# Shaping a minibinder for ribonuclease VapC

An arginine projects from a loop of the target, ribonuclease VapC from candidate division MSBL1, offering both a positive charge and a long hydrocarbon stem. A 76-residue minibinder meets this loop and nearby surfaces with two helices. Every structure and outcome here is computed, not measured.

Target: MATEVLLDTNYLLAWHRQDDELHPRAETVQKTLARARPIHIVLDCVYSELIAVLARVRVKKEGKPREFLKEESKLRDTYWDSLVPMAYVGGQDLLERAIDVSREAAEKHGAGISPHDAMILIYAHEHGIPFLVSFDEDLGKVGTIEGKELEVTILDDENCEKLLNEEPDDE

Starting binder: SKALKRRLKELKKKIKKNRLEIRRVGVEVIELKRQGSPKAAKAAKKLEKLYDRDAELQHQAQNVEYDLYDEEQRNQ

The predicted pose of the binder on its target:
Amino acid sequence: MATEVLLDTNYLLAWHRQDDELHPRAETVQKTLARARPIHIVLDCVYSELIAVLARVRVKKEGKPREFLKEESKLRDTYWDSLVPMAYVGGQDLLERAIDVSREAAEKHGAGISPHDAMILIYAHEHGIPFLVSFDEDLGKVGTIEGKELEVTILDDENCEKLLNEEPDDE
Amino acid sequence: SKALKRRLKELKKKIKKNRLEIRRVGVEVIELKRQGSPKAAKAAKKLEKLYDRDAELQHQAQNVEYDLYDEEQRNQ
């Protein structure tokens, strides 16, 4: 049975941009993903953030709107039809929950995570998703979420081999 | 390969079609429940099958994407 893994914005950005300084780390993760063949999950909110960051970097910082358009088109072809909506967790209380989780992370764990990162953690926790791929070191500091032990494992290029060992089936 | 890319394109079309049906049936379930209709249970069961179909199609498409990645690595 295939293991589920959430992919966050910084991994996707690093993987899809060869000029990103984190690209070599993302390449290592991608090779492991291709071997393990997990069910990878890209949330609609993650995709939205990815496009926002890409536009900020390519259009505003670098003045290269044609590069942004090419990259957005390619990302849309790859992910658009397979995005997973946050709708299950939905509603007004999701934002408040995310802000409260962000505050809890800072207060209890010294972790600087955005409410956006908190929404991803809430999704993983609610749905029992075992893995989240991220290069954000502060996500790894989060020990609890809404007063409960956080069971999602944060994967990066140094530990993603855990995907290869997860839930072996008896033959 | 061109066959793998064609297969992926076909799967993505099926996903899009199935998700349109999920939207249509999802609205139907909500309306039937508001009416207190006994037909709500049958519509909900149909919606569950459509979600199962979505998961299966996603799994198939992602396996093709991994096959394309492996093929690309062999050609470098």
């Amino acid at each position: 049975m295939a293991t589920e893994v959430l992919l966050d914005t910084n991994y996707l950005l690093a993987w899809h941009r060869q000029d990103d300084e984190l690209h070599p780390r993302a390449e290592t993760v991608q090779k492991t993903l291709a071997r393990a063949r997990p069910i990878h999950i890209v949330l609609d909110c993650v995709y939205s953030e990815l496009i926002a960051v890409l536009a900020r970097v390519r259009v505003k910082k670098e003045g290269k709107p044609r590069e942004f358009l090419k990259e957005e088109s390619k990302l849309r072809d790859t992910y658009w039809d397979s995005l997973v909506p946050m709708a299950y967790v939905g509603g007004q209380d999701l934002l408040e929950r995310a802000i409260d989780v962000s505050r809890e992370a800072a207060e209890k764990h010294g972790a600087g995570i955005s409410p956006h990162d908190a929404m991803i953690l809430i999704y993983a926790h609610e749905h029992g998703i075992p893995f989240l791929v991220s290069f954000d070191e502060d996500l790894g500091k989060v020990g609890t979420i809404e007063g409960k032990e956080l069971e999602v494992t944060i994967l990066d290029d140094e530990n993603c081999e855990k995907l290869l060992n997860e839930e072996p089936d008896d033959e | 390969s061109k066959a793998l890319k064609r297969r992926l394109k076909e799967l993505k079309k099926k996903i899009k079609k199935n998700r349109l049906e999920i939207r249509r049936v999802g609205v139907e379930v909500i309306e039937l429940k508001r009416q207190g209709s006994p037909k709500a249970a049958k519509a909900a069961k149909k919606l569950e099958k459509l979600y199962d179909r979505d998961a299966e199609l996603q799994h198939q498409a992602q396996n093709v994407e991994y096959d394309l990645y492996d093929e690309e690595q062999r050609n470098q």

Each mutant is built on and compared with the working design, the best so far. Residues belong to the binder unless identified as the target's.

## 1. Y69R + Q73N

Does Y69R + Q73N make a better binder?

Result: No, a worse one is predicted. On helix 2, Tyr69 lay against target Trp15, Gln30, Lys31 and Ala34, while Gln73 grazed that lysine. The mutant cannot be placed reliably, but arginine may suit this partly nonpolar patch poorly.

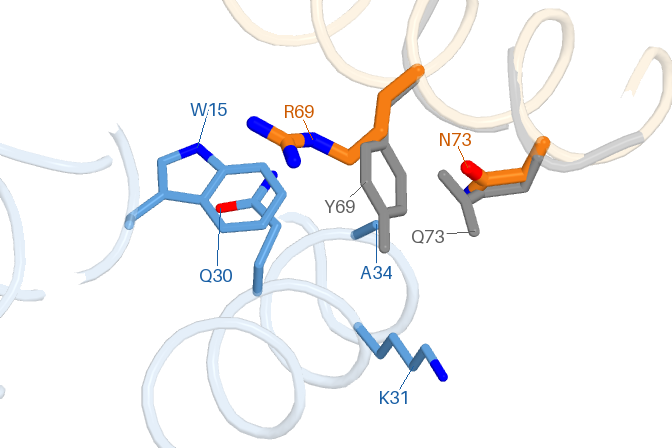
Y69R + Q73N laid onto the earlier pose by target Trp15 and Lys31, with old side chains gray, new ones orange and target residues blue. Throughout, dashed lines are the polar contacts of just the one model drawn; only those that persist from model to model count as bonds in the text.

## 2. R19K + Y51K

Does R19K + Y51K weaken the interaction?

Result: Yes, the predicted interaction weakens greatly. Arg19, on helix 1, hydrogen-bonded to the backbone of target Asp81 and Leu83; Tyr51, on helix 2, had no lasting contact. The mutant's placement is uncertain, and neither mutation can be blamed alone.

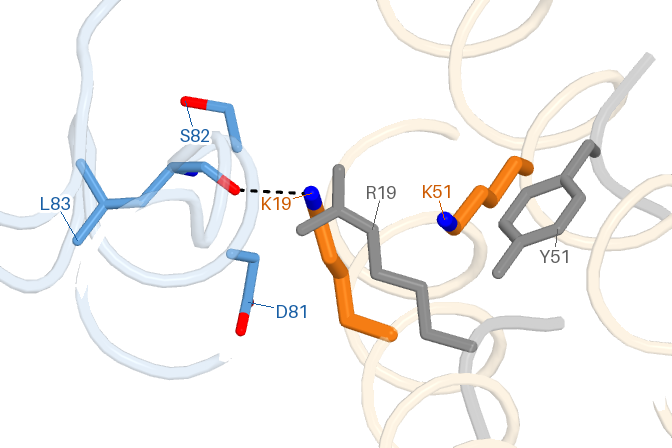
R19K + Y51K with target Asp81, Ser82 and Leu83.

## 3. K16R + Q58R

Does K16R + Q58R leave the target bound more firmly?

Result: Yes, more firmly in the prediction, and this becomes the working design. Lys16 on helix 1 only brushed target Asp81; Arg16 rests against it and forms a salt bridge, plausibly because its broad charged tip pairs well with a carboxylate. Arg58 keeps glutamine's contact with target Ser82, and Tyr51 now meets target Tyr88. Either mutation could supply the gain.

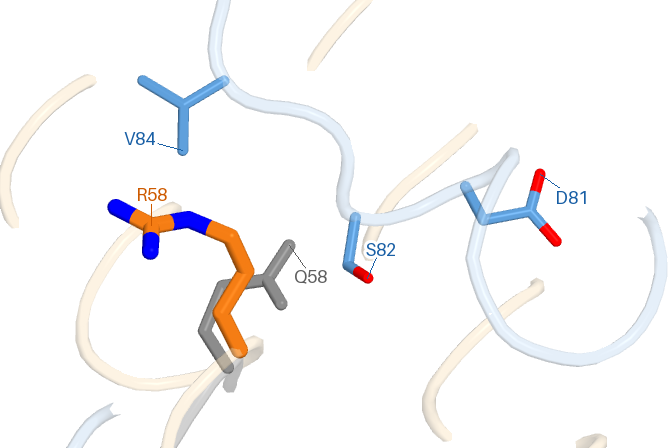
Q58R with target Asp81, Ser82 and Val84.

## 4. R16Y + Y69E

Can R16Y + Y69E out-bind the working design?

Result: No, it is predicted to fall far short. It removes both Arg16's charge, paired with target Asp81, and the ring lying against target Trp15. No dependable arrangement emerges to show what the replacements do.

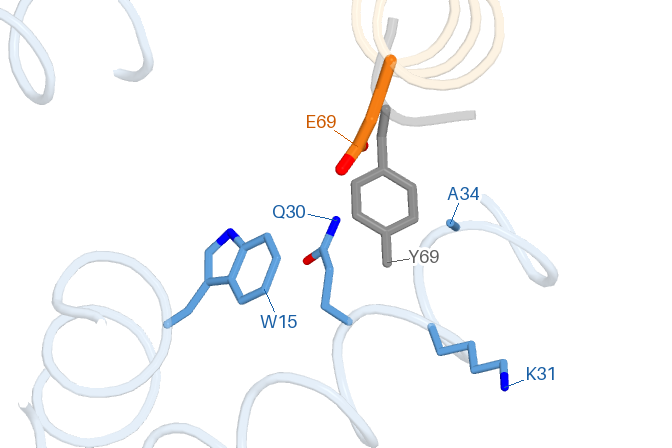
Y69E with target Trp15, Gln30, Lys31 and Ala34.

## 5. R16H + Y69E

Does R16H + Y69E improve the binder?

Result: No, the prediction is much worse, again with uncertain placement. Histidine, short and mostly neutral, is an unlikely substitute in Arg16's salt bridge, and glutamate probably cannot reproduce Tyr69's broad packing.

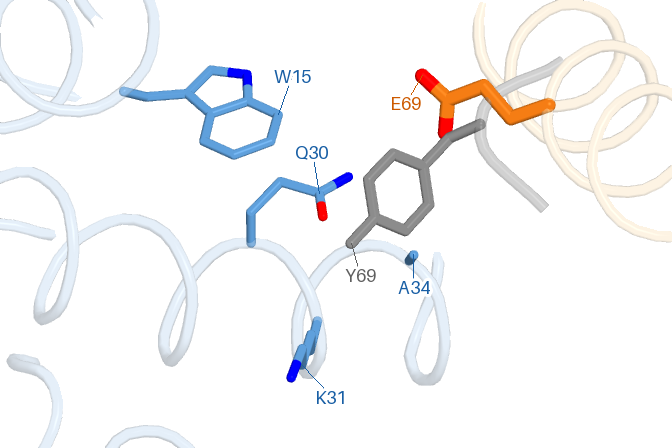
Y69E beside target Trp15, Gln30, Lys31 and Ala34.

## 6. Q62D + D67A

Does Q62D + D67A loosen the interaction?

Result: Yes, computed binding weakens sharply. On helix 2, Gln62 hydrogen-bonded to the backbone and side chain of target His40, and Asp67 formed a salt bridge with target Arg37. The new geometry is unresolved, but aspartate lacks glutamine's reach and donor group, and alanine has no charge.

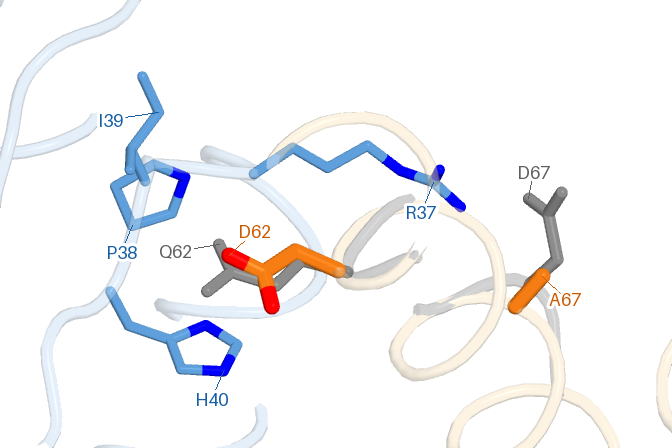
Q62D + D67A laid onto the earlier pose by target Arg37 and His40.

## 7. K12Y + R16A

Is the target held more firmly with K12Y + R16A?

Result: No, less firmly, as modelled. On helix 1, Tyr12 still touches target Asp81 but loses lysine's hydrogen bond to the target Asp77 backbone. Ala16 loses the salt bridge, and Tyr69 leaves target Lys31. The target's acidic patch seems to prefer positive partners.

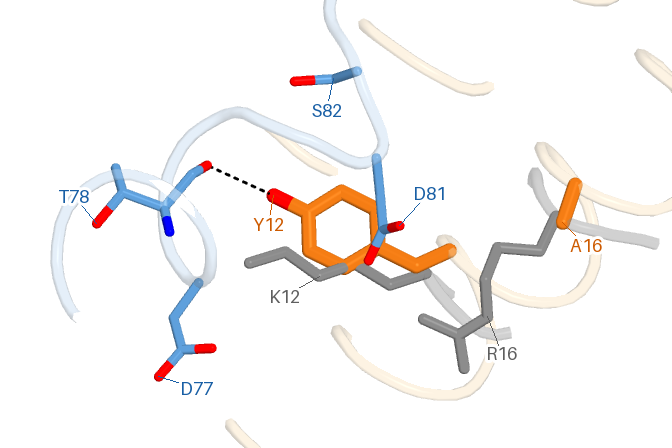
K12Y + R16A with target Asp77 and Asp81.

## 8. R19M + E65H

Can R19M + E65H bind more tightly than the working design?

Result: No, its predicted binding is far weaker. Methionine cannot make Arg19's hydrogen bond to the target Leu83 backbone and merely skims target Tyr88. His65 gains a hydrogen bond to the target Thr78 backbone, Lys12 a salt bridge with target Asp77, and Ile15 contact with target Asp81. These additions apparently fail to compensate.

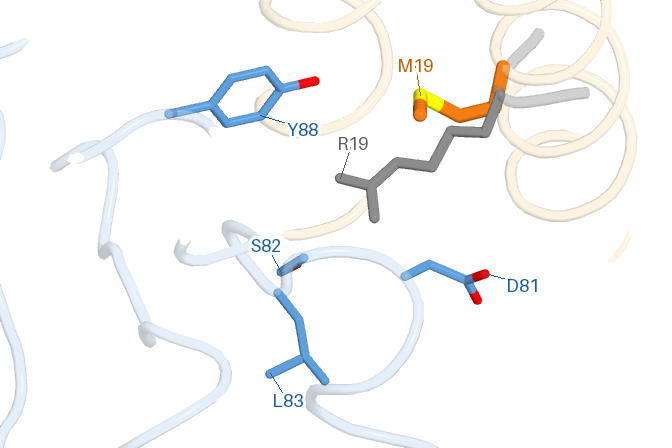
R19M with target Asp81, Ser82, Leu83 and Tyr88.

## 9. D67V + Y69M

Does D67V + Y69M give a better binder?

Result: No, a far worse one is expected, and its position is unclear. Valine cannot keep Asp67's salt bridge with target Arg37, and flexible methionine may cover the target's Trp15 patch less well than a flat ring.

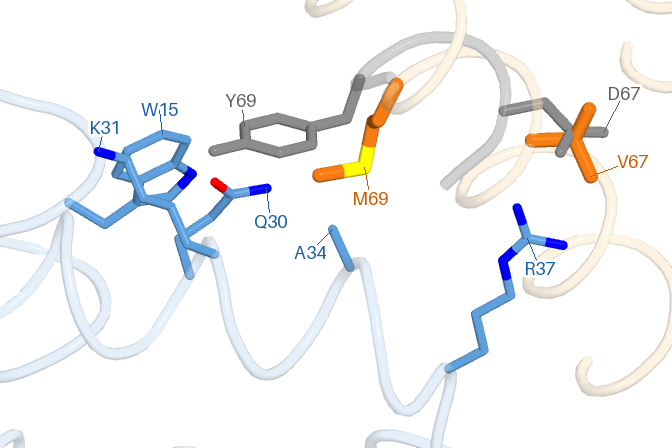
D67V + Y69M with target Trp15, Ala34 and Arg37.

## 10. R16N + N63Y

Does R16N + N63Y weaken the binder's hold?

Result: Yes, the modelled hold is much weaker. Asn16 reduces the salt bridge with target Asp81 to a hydrogen bond. On helix 2, Tyr63 leans on target Arg37 but loses this position's backbone hydrogen bond to it. Tyr66 and Tyr69 part from target Leu33 and Lys31, respectively, so the bulky ring may shift the helix.

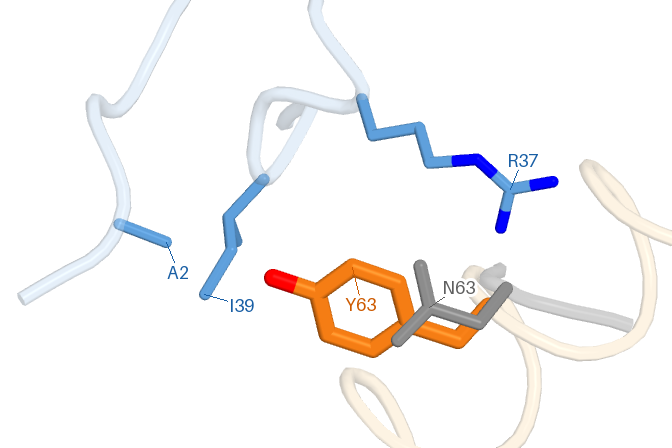
N63Y with target Ala2, Arg37 and Ile39.

## 11. K12Q + R16Y

Does K12Q + R16Y grip the target more firmly?

Result: No, the predicted grip is looser. Gln12 loses the hydrogen bond to the target Asp77 backbone, Tyr16 finds no steady partner, and Tyr69 slips off target Lys31. R16Y fared worse alongside Y69E, suggesting that Y69E contributed to mutant 4's larger drop.

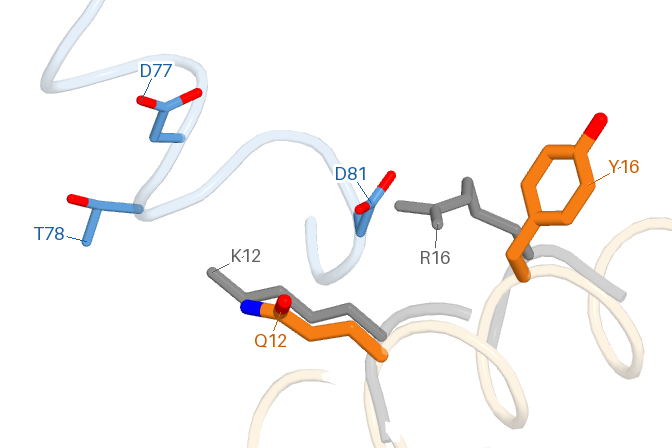
K12Q + R16Y with target Asp77, Thr78 and Asp81.

## 12. R19V + E65A

Can R19V + E65A out-bind the working design?

Result: No, it falls far short in the prediction. Neither new side chain keeps contact with the target. Glu65 only grazed target His40 and Thr78, so the likelier cost is losing Arg19's reach to target Ser82 and Leu83.

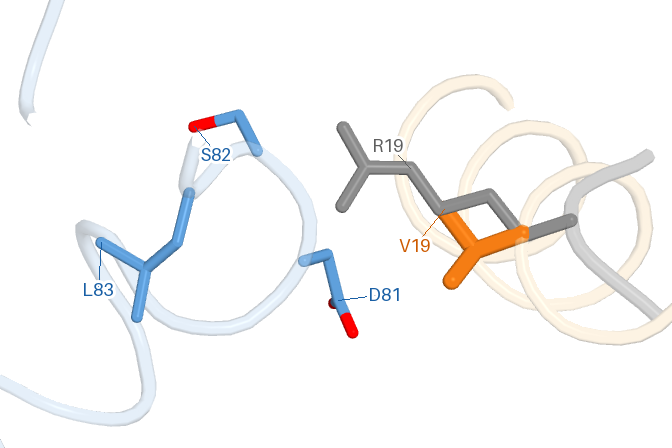
R19V with target Asp81, Ser82 and Leu83.

## 13. V27K + N63L

Does V27K + N63L make a better binder?

Result: Yes, it is predicted to, and both mutations carry forward. Leu63 keeps the backbone hydrogen bond to target Arg37 and adds packing, perhaps along its hydrocarbon stem; Tyr63 had traded one for the other. Position 27, on helix 1, has no steady contact before or after, so N63L is the likelier contributor, though untested alone.

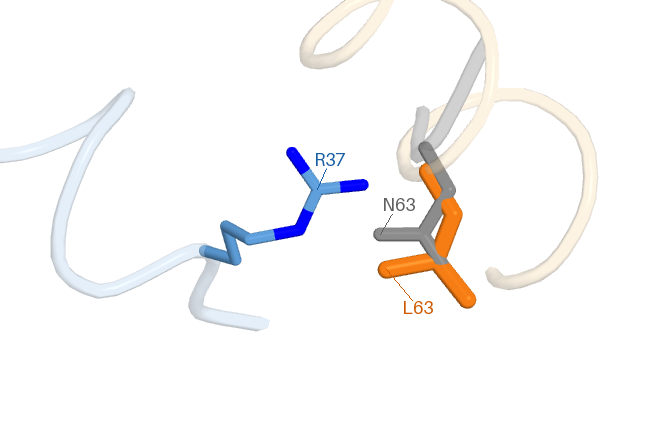
N63L with target Arg37.

## 14. Y66V + Y69W

Does Y66V + Y69W weaken the interaction?

Result: Yes, severely, by prediction. Tyr66 nestled among target Leu33, Ala34, Arg37, Pro38 and His40, hydrogen-bonding to that histidine and the proline's backbone. The mutant has no reliable placement. Valine probably leaves this space underfilled, and tryptophan may not fit where Tyr69 did.

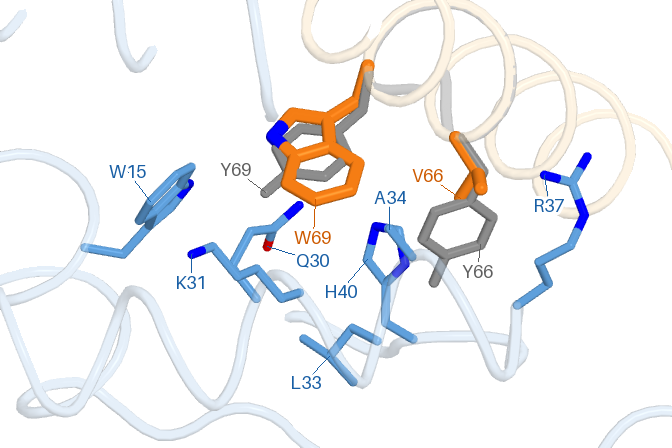
Y66V + Y69W laid onto the earlier pose by target Trp15, Leu33, Arg37 and His40.

## 15. R16K + R19T

Does R16K + R19T leave the target more firmly bound?

Result: No, far less firmly, as computed. Lys16 scarcely reaches target Asp81 despite keeping the charge, and Thr19 loses the hydrogen bonds to the target backbone. Arg58 gains bonds to the backbone of target Asp81 and Ser82, apparently too little to compensate.

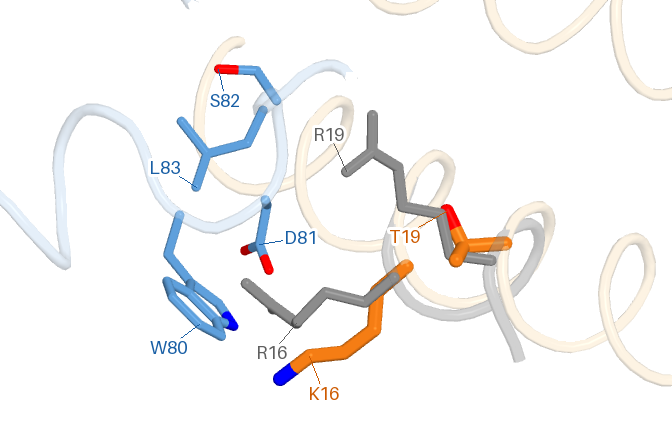
R16K + R19T with target Trp80, Asp81, Ser82 and Leu83.

## 16. R19K + A55V

Can R19K + A55V out-bind the working design?

Result: Yes, the prediction says it can, and both mutations are kept. Lys19 retains the hydrogen bond to the target Leu83 backbone, though not the contacts with target Asp81 and Ser82. On helix 2, Val55 reaches target Ile39, a nonpolar match that alanine missed, and His59 gains a hydrogen bond to the target Arg37 backbone. R19K also appeared in mutant 2, so either Y51K drove that loss or the mutations added since make lysine acceptable.

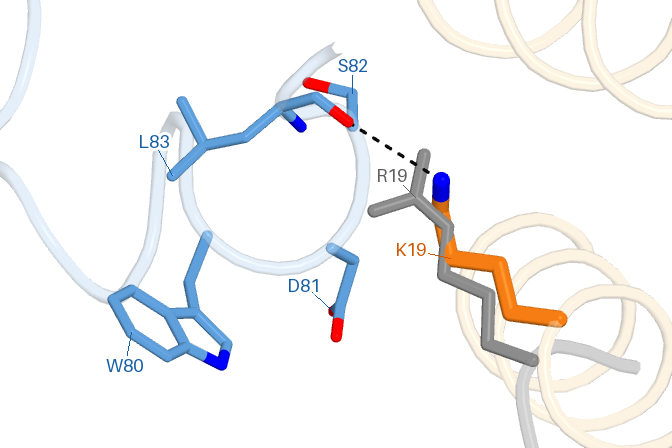
R19K with target Trp80, Asp81, Ser82 and Leu83.

## What this target wants

Mutant 16 is the best design overall, carrying K16R + R19K + V27K + A55V + Q58R + N63L. It is predicted to bind far better than the start, with a confidently modelled interface.

Final binder: SKALKRRLKELKKKIRKNKLEIRRVGKEVIELKRQGSPKAAKAAKKLEKLYDRDVELRHQAQLVEYDLYDEEQRNQ

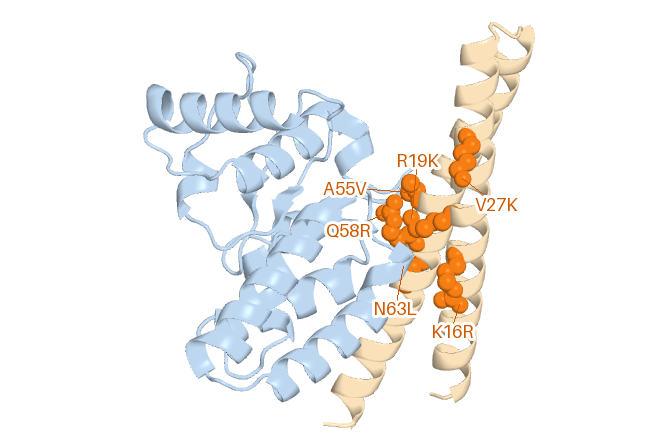
The final complex, with the target pale blue, the binder pale orange and side chains changed from the start as orange spheres.

On helix 1, the predictions favor long, positive hydrogen-bond donors: lysine at 12 for the target Asp77 backbone, arginine at 16 for target Asp81, and lysine or arginine at 19 for the target Leu83 backbone.

On helix 2, they favor Tyr66 and Tyr69 spread over the target surface around Ala34, Gln62 bonding to target His40, and Asp67 and Asp70 pairing with target Arg37. Moderately sized nonpolar residues, Val55 and Leu63, add packing against target Ile39 and Arg37.

Because mutations came in pairs, these preferences are inferences. The predictions argue against neutral residues at 12, 16 or 19, a bulky ring at 63, and replacing Gln62, Asp67, Tyr66 or Tyr69.